# Nanobody design against Acinetobacter transcription initiation factor IIB

This site on Acinetobacter transcription initiation factor IIB posed a problem of mixed chemistry: acidic side chains lay beside hydrophobic ones across a surface of strands and loops. A nanobody had to cover the nonpolar patches while leaving the carboxylates either solvated or paired with polar partners.

Target sequence: MSKKKDKYSNEEYTQVLKDCPECGSDYVHEDGNNEESAVTCGDCGFEVVTNNVAKSKNKWNKIERN

Starting nanobody: EVQLVESGGGLVQTGGSLRLSCTASGSLSSFKSLGWYRQVPGTQYELVAGIGARSVTDYEDSVKGRFTISRDNAKNTLYLQMNSLKPEDTGMYYCAGRRGAFGERSWGQGTQVTVSS

Predicted starting complex, target first:
Amino acid sequence: MSKKKDKYSNEEYTQVLKDCPECGSDYVHEDGNNEESAVTCGDCGFEVVTNNVAKSKNKWNKIERN
Amino acid sequence: EVQLVESGGGLVQTGGSLRLSCTASGSLSSFKSLGWYRQVPGTQYELVAGIGARSVTDYEDSVKGRFTISRDNAKNTLYLQMNSLKPEDTGMYYCAGRRGAFGERSWGQGTQVTVSS
């Protein structure tokens, strides 16, 4: 079901998650909903937690990878 | 089984600073992911700042540049340095973390931060 009241686009909700910024693993997933959402690395456990699925994915993908 | 205990909260005026501390009953280094969360009663928890085992950090946009999360494994303590505090930073602050990629977060009981205008 679409959450049309928030500021996030469908593209942001469905964006592909980059590799983990801590360990580089591609074993990365999002769990949750628009009350509590987490993007978590399945190898090292690093996570980003927010109250919106698109927001969590945005923050995950914006972390610099060096 | 592992307890987290927060301290350092209090009443400060707008523009003030506080440093929160979180100690673990076991080893803090056993946590792969640690963070500070805040909540005003009746609202959802909000992650304020998170830190990974290799010190990659993530900050809520509204605190970026004002708050700094850090970890000192030798002192078994997680810190949150809060500068330039605003009334909207008022809330109960919790330390929380996970020891692996799976399972539930361990949560402390919280420390109150109140910022007056």
């Amino acid at each position: 079901m679409s959450k049309k009241k928030d500021k996030y686009s469908n593209e942001e909700y469905t964006q592909v998650l980059k590799d983990c910024p801590e360990c580089g693993s591609d074993y990365v997933h999002e769990d949750g909903n628009n009350e509590e959402s987490a993007v978590t690395c399945g190898d090292c456990g690093f996570e980003v937690v927010t109250n919106n699925v698109a927001k969590s994915k945005n923050k995950w993908n914006k972390i610099e990878r060096n | 089984e592992v307890q987290l205990v927060e301290s350092g909260g209090g009443l400060v005026q707008t523009g003030g600073s506080l440093r929160l501390s979180c100690t673990a009953s076991g080893s803090l280094s056993s946590f792969k992911s640690l963070g500070w969360y805040r909540q005003v009663p009746g609202t959802q928890y909000e992650l304020v700042a998170g830190i990974g085992a290799r010190s990659v950090t993530d900050y809520e946009d509204s605190v970026k540049g004002r708050f700094t999360i850090s970890r000192d494994n030798a002192k078994n303590t997680l810190y949150l340095q809060m500068n330039s505090l605003k009334p909207e930073d008022t809330g109960m602050y919790y330390c929380a973390g996970r020891r692996g990629a799976f399972g539930e977060r361990s949560w402390g009981q919280g420390t109150q931060v109140t910022v007056s205008s």

Numbering is sequential along each chain and follows no antibody scheme. All structures, and all judgments of whether a replacement helped, hurt or preserved binding, were computed rather than measured.

Initially, the binder's CDR2 lay against target Pro21, Glu22 and Phe46, its CDR3 arginines paired with target Glu36 and Glu47, and its framework touched target Glu35 and Val49. Each design was built from and compared with the best so far, called the reference.

## 1. Glycine 103 to serine

Binder Gly103, in CDR3, had no stable contact with the target. With serine there, the design ranked better and became the reference. Ser103 made no lasting contact either, but binder Ser33 gained a hydrogen bond to target Glu47, and binder Phe102 settled against target Thr40 and Gly42. Serine is less flexible than glycine and may have steadied the loop.

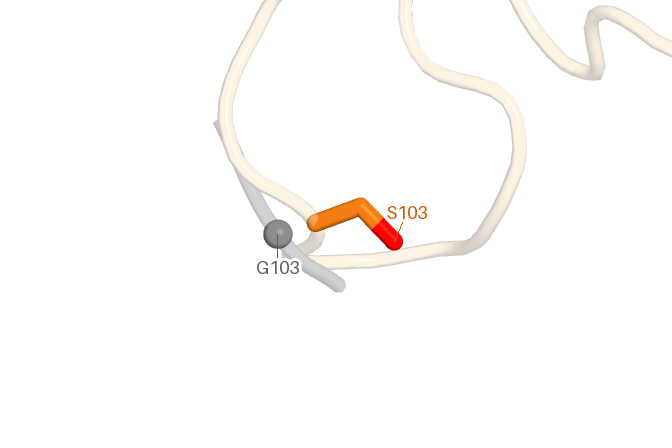
Glycine 103 to serine, with the old residue gray and the new orange; target residues, blue in other close-ups, are too distant to appear. Dashes in these pictures mark polar contacts in a single prediction; the text follows the consensus of the predictions, so the two can differ.

## 2. Arginine 98 to proline

In CDR3, binder Arg98 lay against target Glu47 and formed a salt bridge with it. Proline was predicted to weaken binding greatly. The model found no reliable pose, so the cause can only be inferred: proline removed the positive charge and may also have distorted the base of the loop.

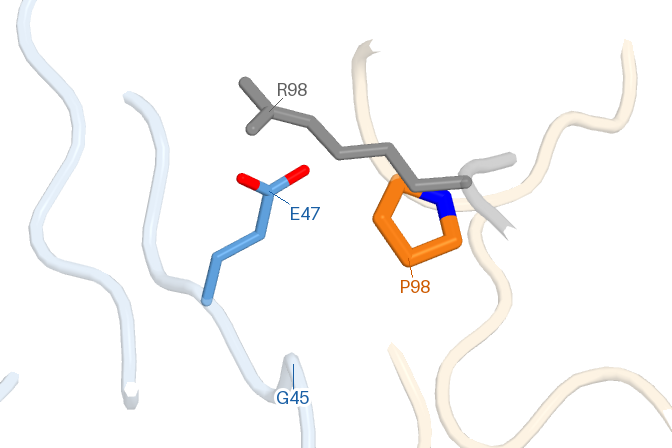
Arginine 98 to proline, beside target Gly45 and Glu47.

## 3. Aspartate 58 to proline

Binder Asp58, in CDR2, touched target Val48 and paired with the charge of target Lys59. The proline design ranked far worse and could not be placed confidently on the target. Proline lacks an amide hydrogen and restricts backbone angles, which may have disrupted this stretch of CDR2.

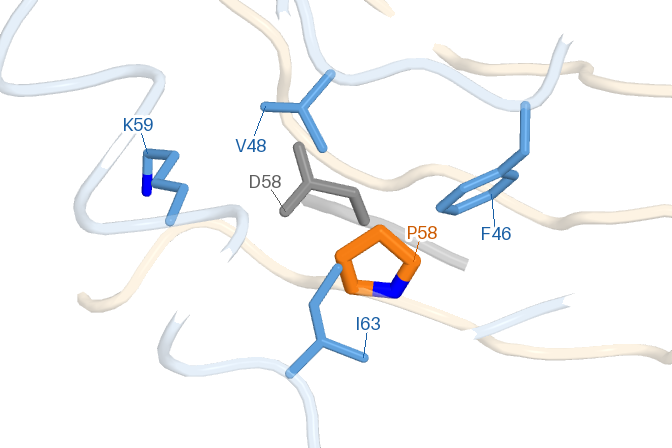
Aspartate 58 to proline, with target Phe46, Val48, Lys59 and Ile63.

## 4. Serine 55 to histidine

The backbone of binder Ser55, in CDR2, hydrogen-bonded to target Glu22. Histidine came out behind in the prediction. It only grazed Glu22, and the binder also lost the contacts of Lys32, Ser33 and Phe102 with target Gly45, Glu47 and Thr40, respectively. The imidazole ring perhaps altered the turn enough to disturb how the other loops sat.

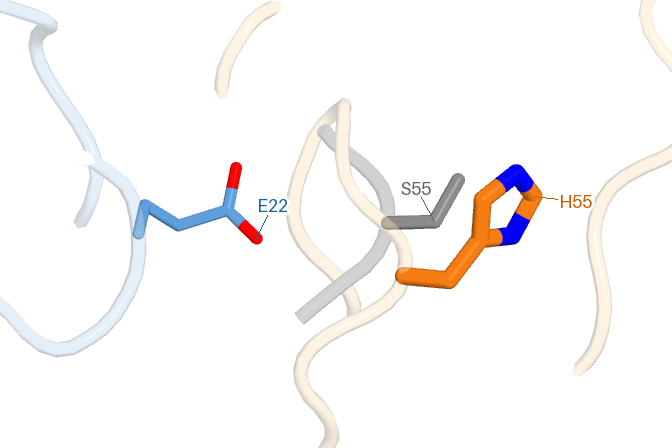
Serine 55 to histidine, near target Glu22.

## 5. Arginine 98 to valine

Valine took the place of binder Arg98, the salt-bridge partner of target Glu47. By the model, this design was less likely to bind. Val98 still touched Glu47 but could not balance its charge, a probable reason for the decline. Binder Ser33 also lost its hydrogen bond to that glutamate, and binder Asp61 its salt bridge to target Lys59.

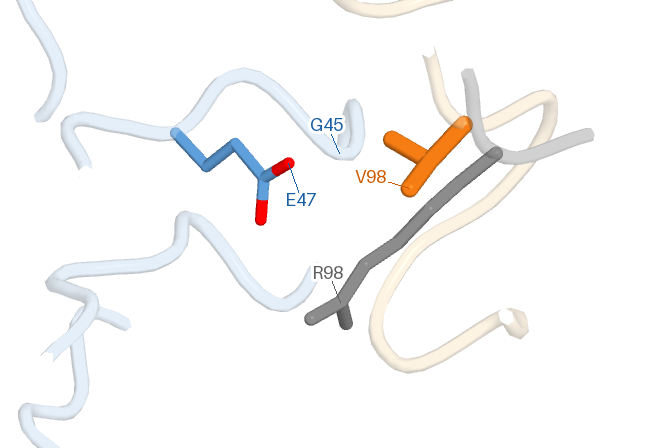
Arginine 98 to valine, with target Gly45 and Glu47.

## 6. Arginine 98 to leucine

Leucine, a longer hydrophobic residue, next replaced binder Arg98 opposite target Glu47. The design ranked far worse, and no dependable pose emerged. Nonpolar bulk apparently could not substitute for the charge pair, although there were no contacts to explain why leucine fell further than valine.

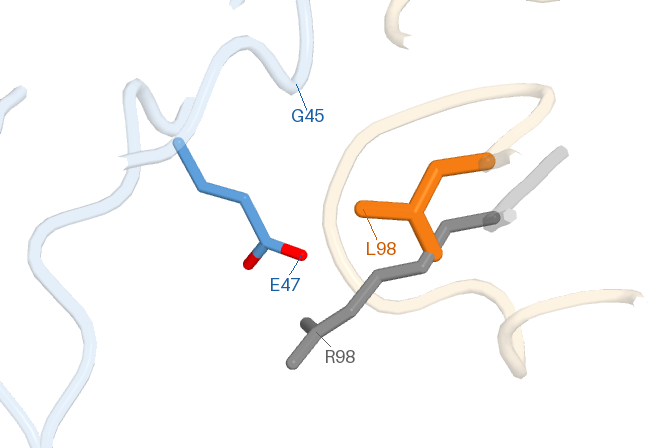
Arginine 98 to leucine, near target Gly45 and Glu47.

## 7. Glycine 52 to serine

Binder Gly52, in CDR2, made only glancing contact with target Glu22 and Phe46. Serine was predicted to weaken binding. It rested on Phe46, and the pose shifted. Binder Arg54 gained a salt bridge to target Glu22 and a hydrogen bond to the backbone of target Pro21, while binder Leu47 reached target Thr50. However, binder Ala53 and Ser55 lost their backbone hydrogen bonds to Glu22, and binder Val56 left Pro21. Even a small side chain seemed to push the loop out of place.

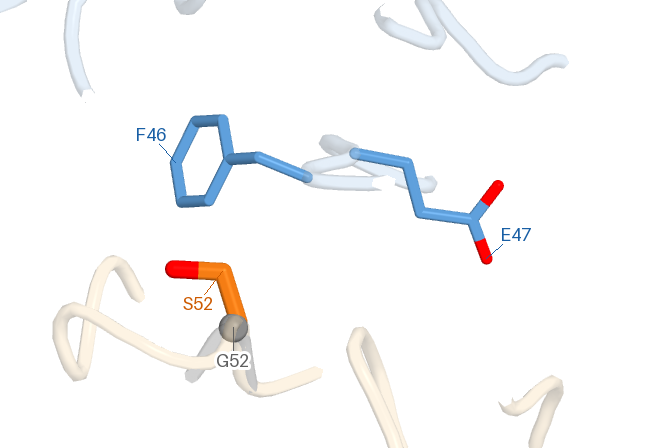
Glycine 52 to serine, with target Phe46 and Glu47 and the old binder laid onto the new pose.

## 8. Arginine 54 to methionine

In CDR2, binder Arg54 leaned on target Glu22 and hydrogen-bonded to it through the backbone. Methionine came out ahead in the prediction and was carried forward with Ser103. Met54 made the same contacts, so they did not explain the gain. Arginine had formed no salt bridge in the reference, which may be why its charge was dispensable even beside a glutamate.

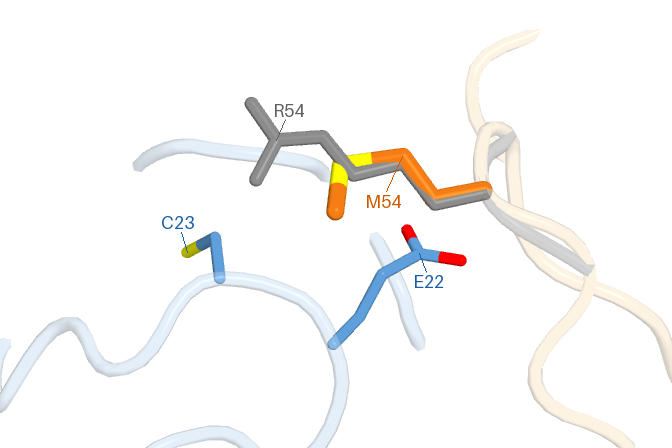
Arginine 54 to methionine, beside target Glu22 and Cys23.

## 9. Lysine 32 to histidine

Binder Lys32, in CDR1, lay across target Cys44 and Gly45. The histidine design ranked worse. His32 kept those contacts and added a hydrogen bond to the Cys44 backbone, but binder Gln44 no longer rested on target Glu35, nor binder Phe102 on target Thr40. Accommodating a rigid ring may have bought a local bond at the expense of the wider fit.

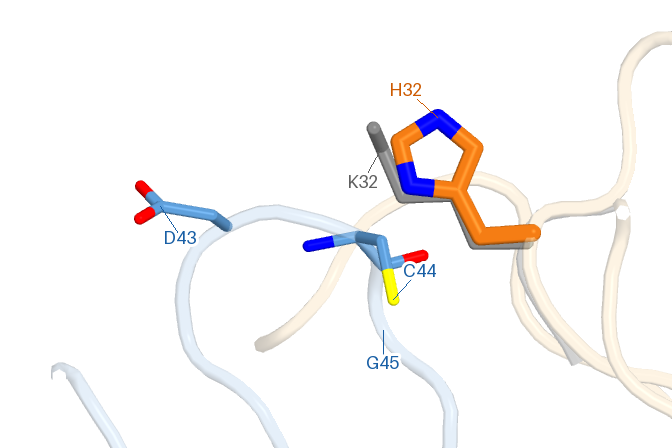
Lysine 32 to histidine, with target Asp43, Cys44 and Gly45.

## 10. Serine 55 to leucine

Leucine replaced binder Ser55, whose backbone bonded to target Glu22. Predicted binding was essentially unchanged, and the reference kept serine. Leu55 preserved the hydrogen bond that histidine had lost, suggesting that backbone placement mattered more here than side-chain size.

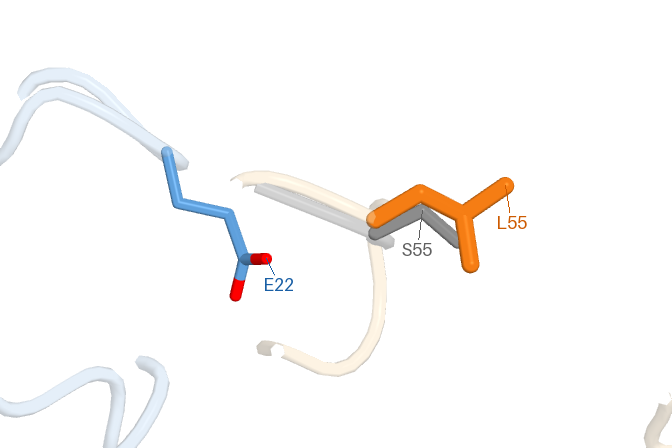
Serine 55 to leucine, near target Glu22.

## 11. Serine 33 to phenylalanine

Binder Ser33, in CDR1, hydrogen-bonded to target Glu47. With phenylalanine, the model rated the nanobody less likely to bind. The ring lay against target Phe46 and Glu47, and binder framework residues Tyr37, Glu46 and Leu47 gained polar interactions with target Glu47, Lys55 and Val49, respectively. Meanwhile, binder Arg98 stopped resting against target Glu47, binder Ser55 lost its bond to target Glu22, and binder Asp58 left target Val48. The large ring probably crowded the space around Glu47.

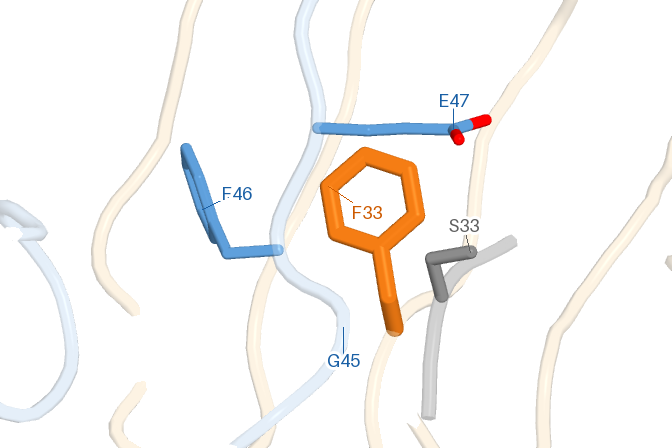
Serine 33 to phenylalanine, with target Gly45, Phe46 and Glu47.

## 12. Arginine 98 to glycine

This replacement removed the whole side chain with which binder Arg98 engaged target Glu47. The design came out far behind in the prediction, with no trustworthy pose. Glycine, proline, valine and leucine differ widely in shape and flexibility, so the missing positive charge was the simplest shared explanation.

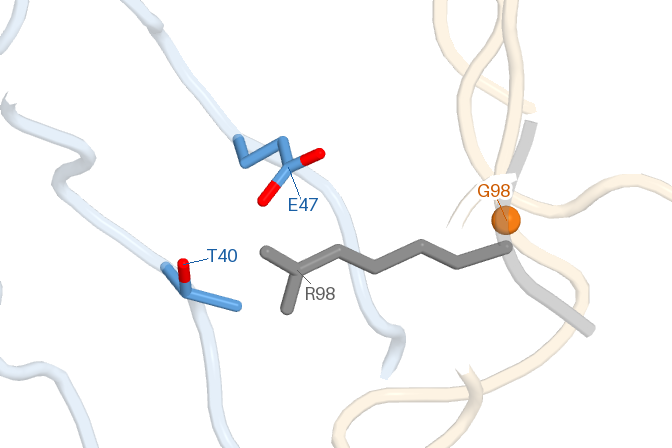
Arginine 98 to glycine, beside target Thr40 and Glu47.

## 13. Serine 33 to glycine

Binder Ser33, a hydrogen-bond partner of target Glu47, was trimmed to glycine. The design ranked about level with the reference and was not kept. Gly33 formed a backbone-to-backbone hydrogen bond with target Gly45, while binder Lys32 lost contact with target Cys44. The new bond may have offset the loss of the hydroxyl.

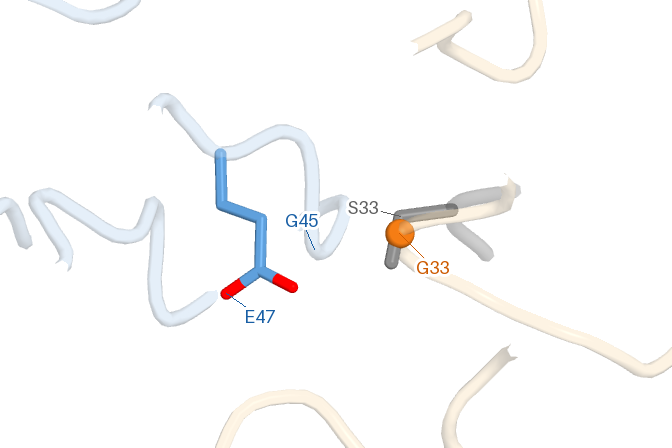
Serine 33 to glycine, near target Gly45 and Glu47.

## 14. Phenylalanine 102 to glutamine

Binder Phe102, in CDR3, covered target Thr40 and Gly42. Glutamine was predicted to weaken binding sharply. It found no lasting contact, and binder Ser33 lost its bond to target Glu47, although binder Val56 reached target Ile63. A flat aromatic ring probably suited the surface over these small residues better than a flexible amide that is readily solvated.

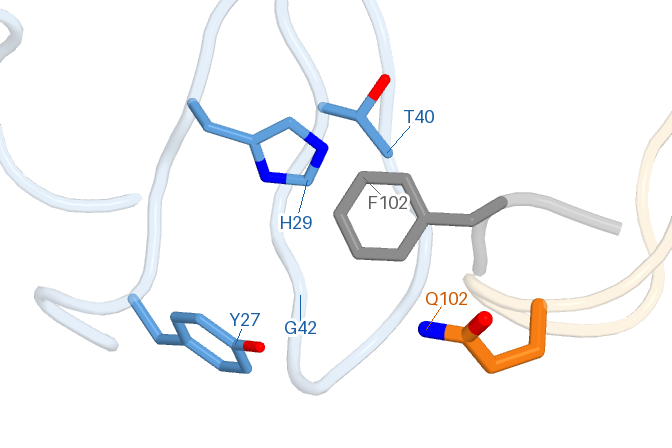
Phenylalanine 102 to glutamine, with target Tyr27, His29, Thr40 and Gly42.

## 15. Valine 56 to leucine

In CDR2, binder Val56 nestled against target Pro21, Glu22 and Phe46. The leucine design was more likely to bind, by the model, and became the reference, retaining Met54 and Ser103. Leu56 kept the same neighbors and restored a backbone hydrogen bond to Glu22 seen in the starting design. Binder Phe102 also reached target Tyr27, while binder Asp58 left target Val48. The longer side chain plausibly filled the nonpolar space by Pro21 and Phe46 better.

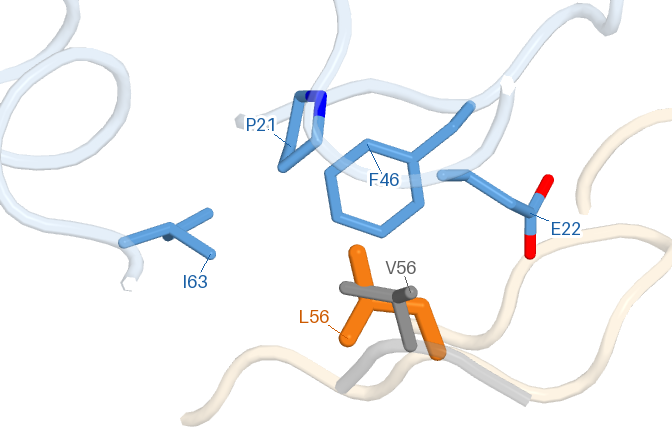
Valine 56 to leucine, with target Pro21, Glu22, Phe46 and Ile63.

## 16. Aspartate 58 to valine

In the new reference, binder Asp58 still formed a salt bridge with target Lys59. Valine left predicted binding about the same and was not carried forward. It exchanged the charge pair for a hydrophobic contact with target Phe46, apparently an even trade. Proline's earlier effect here therefore probably reflected its backbone constraints more than the lost charge.

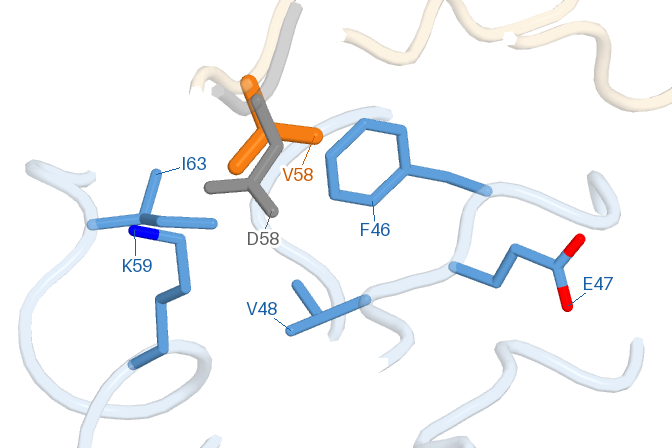
Aspartate 58 to valine, with target Phe46, Glu47, Val48, Lys59 and Ile63.

## 17. Serine 33 to leucine

Binder Ser33 now both touched and hydrogen-bonded to target Glu47. The leucine design ranked far worse. Like phenylalanine, leucine pressed against target Phe46 and Glu47 without the hydrogen bond. Binder Lys32, Asp61 and Phe102 lost their interactions with target Asp43, Lys59 and Tyr27, respectively. Since glycine had been tolerated, nonpolar bulk beside the carboxylate was a likelier cause than the absent hydroxyl.

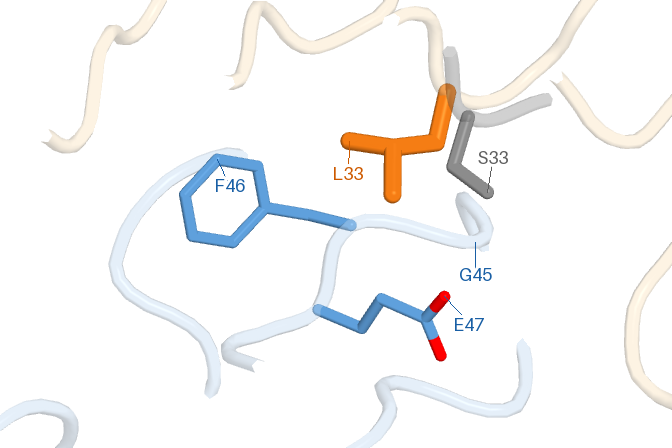
Serine 33 to leucine, beside target Gly45, Phe46 and Glu47.

## 18. Glycine 52 to serine

Binder Gly52, still just brushing target Glu22 and Phe46, was again replaced by serine, now with Met54 and Leu56 present. The design came out far behind in the prediction. Ser52 touched Phe46 and hydrogen-bonded to Glu22, but binder Ala53 and Ser55 again lost their backbone bonds to that glutamate, and binder Leu56 left target Pro21. The repeated losses suggested that the turn depended on glycine's small size or backbone freedom.

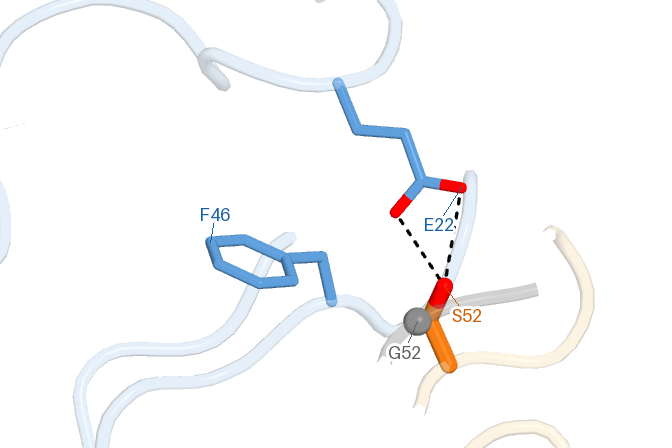
Glycine 52 to serine, near target Glu22 and Phe46.

## 19. Leucine 56 to proline

Binder Leu56 contacted target Pro21, Glu22 and Phe46, with a backbone hydrogen bond to Glu22. By the model, proline made the nanobody much less likely to bind, and its placement became uncertain. Proline cannot donate that hydrogen bond, and its short ring probably could not cover the same nonpolar patch.

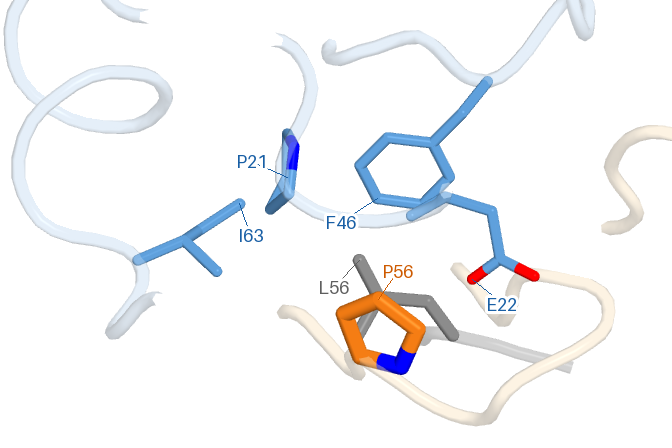
Leucine 56 to proline, with target Pro21, Glu22, Phe46 and Ile63.

## The best design

Design 15 was the best overall and ranked far better than the start, with a confidently predicted interface. It combined arginine 54 to methionine, valine 56 to leucine and glycine 103 to serine.

Final nanobody: EVQLVESGGGLVQTGGSLRLSCTASGSLSSFKSLGWYRQVPGTQYELVAGIGAMSLTDYEDSVKGRFTISRDNAKNTLYLQMNSLKPEDTGMYYCAGRRGAFSERSWGQGTQVTVSS

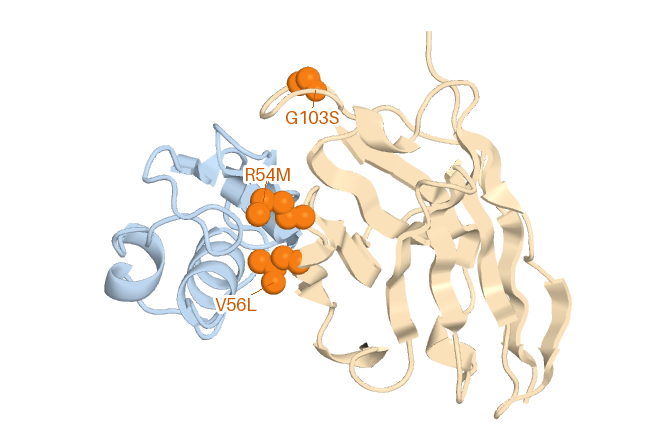
The final complex, with the target pale blue, the binder pale orange and the side chains that differ from the start as orange spheres.

## What this target wants from a binder

The predictions favored different treatments for target Glu47 and Glu22. Glu47 suited positive charge, supplied by binder Arg98 and the untested Arg105, with a small serine or glycine at binder position 33. Glu22 suited backbone hydrogen bonds from binder residues 53 to 56, with glycine at 52 and methionine preferred over arginine at 54.

Around these polar anchors, the model favored hydrophobic cover: binder Leu56 on target Pro21 and Phe46, and binder Phe102 across target Tyr27, His29, Thr40 and Gly42, with serine next to it at 103. Binder position 55 accepted serine or leucine, and 58 accepted aspartate or valine.

In the binder, the predictions argued against proline at 56, 58 or 98, nonpolar replacements at 98, bulk at 33, serine at 52, histidine at 32 or 55, and glutamine at 102. An added local contact was generally a poor trade when the established contacts around target Glu22 or Glu47 were lost with it.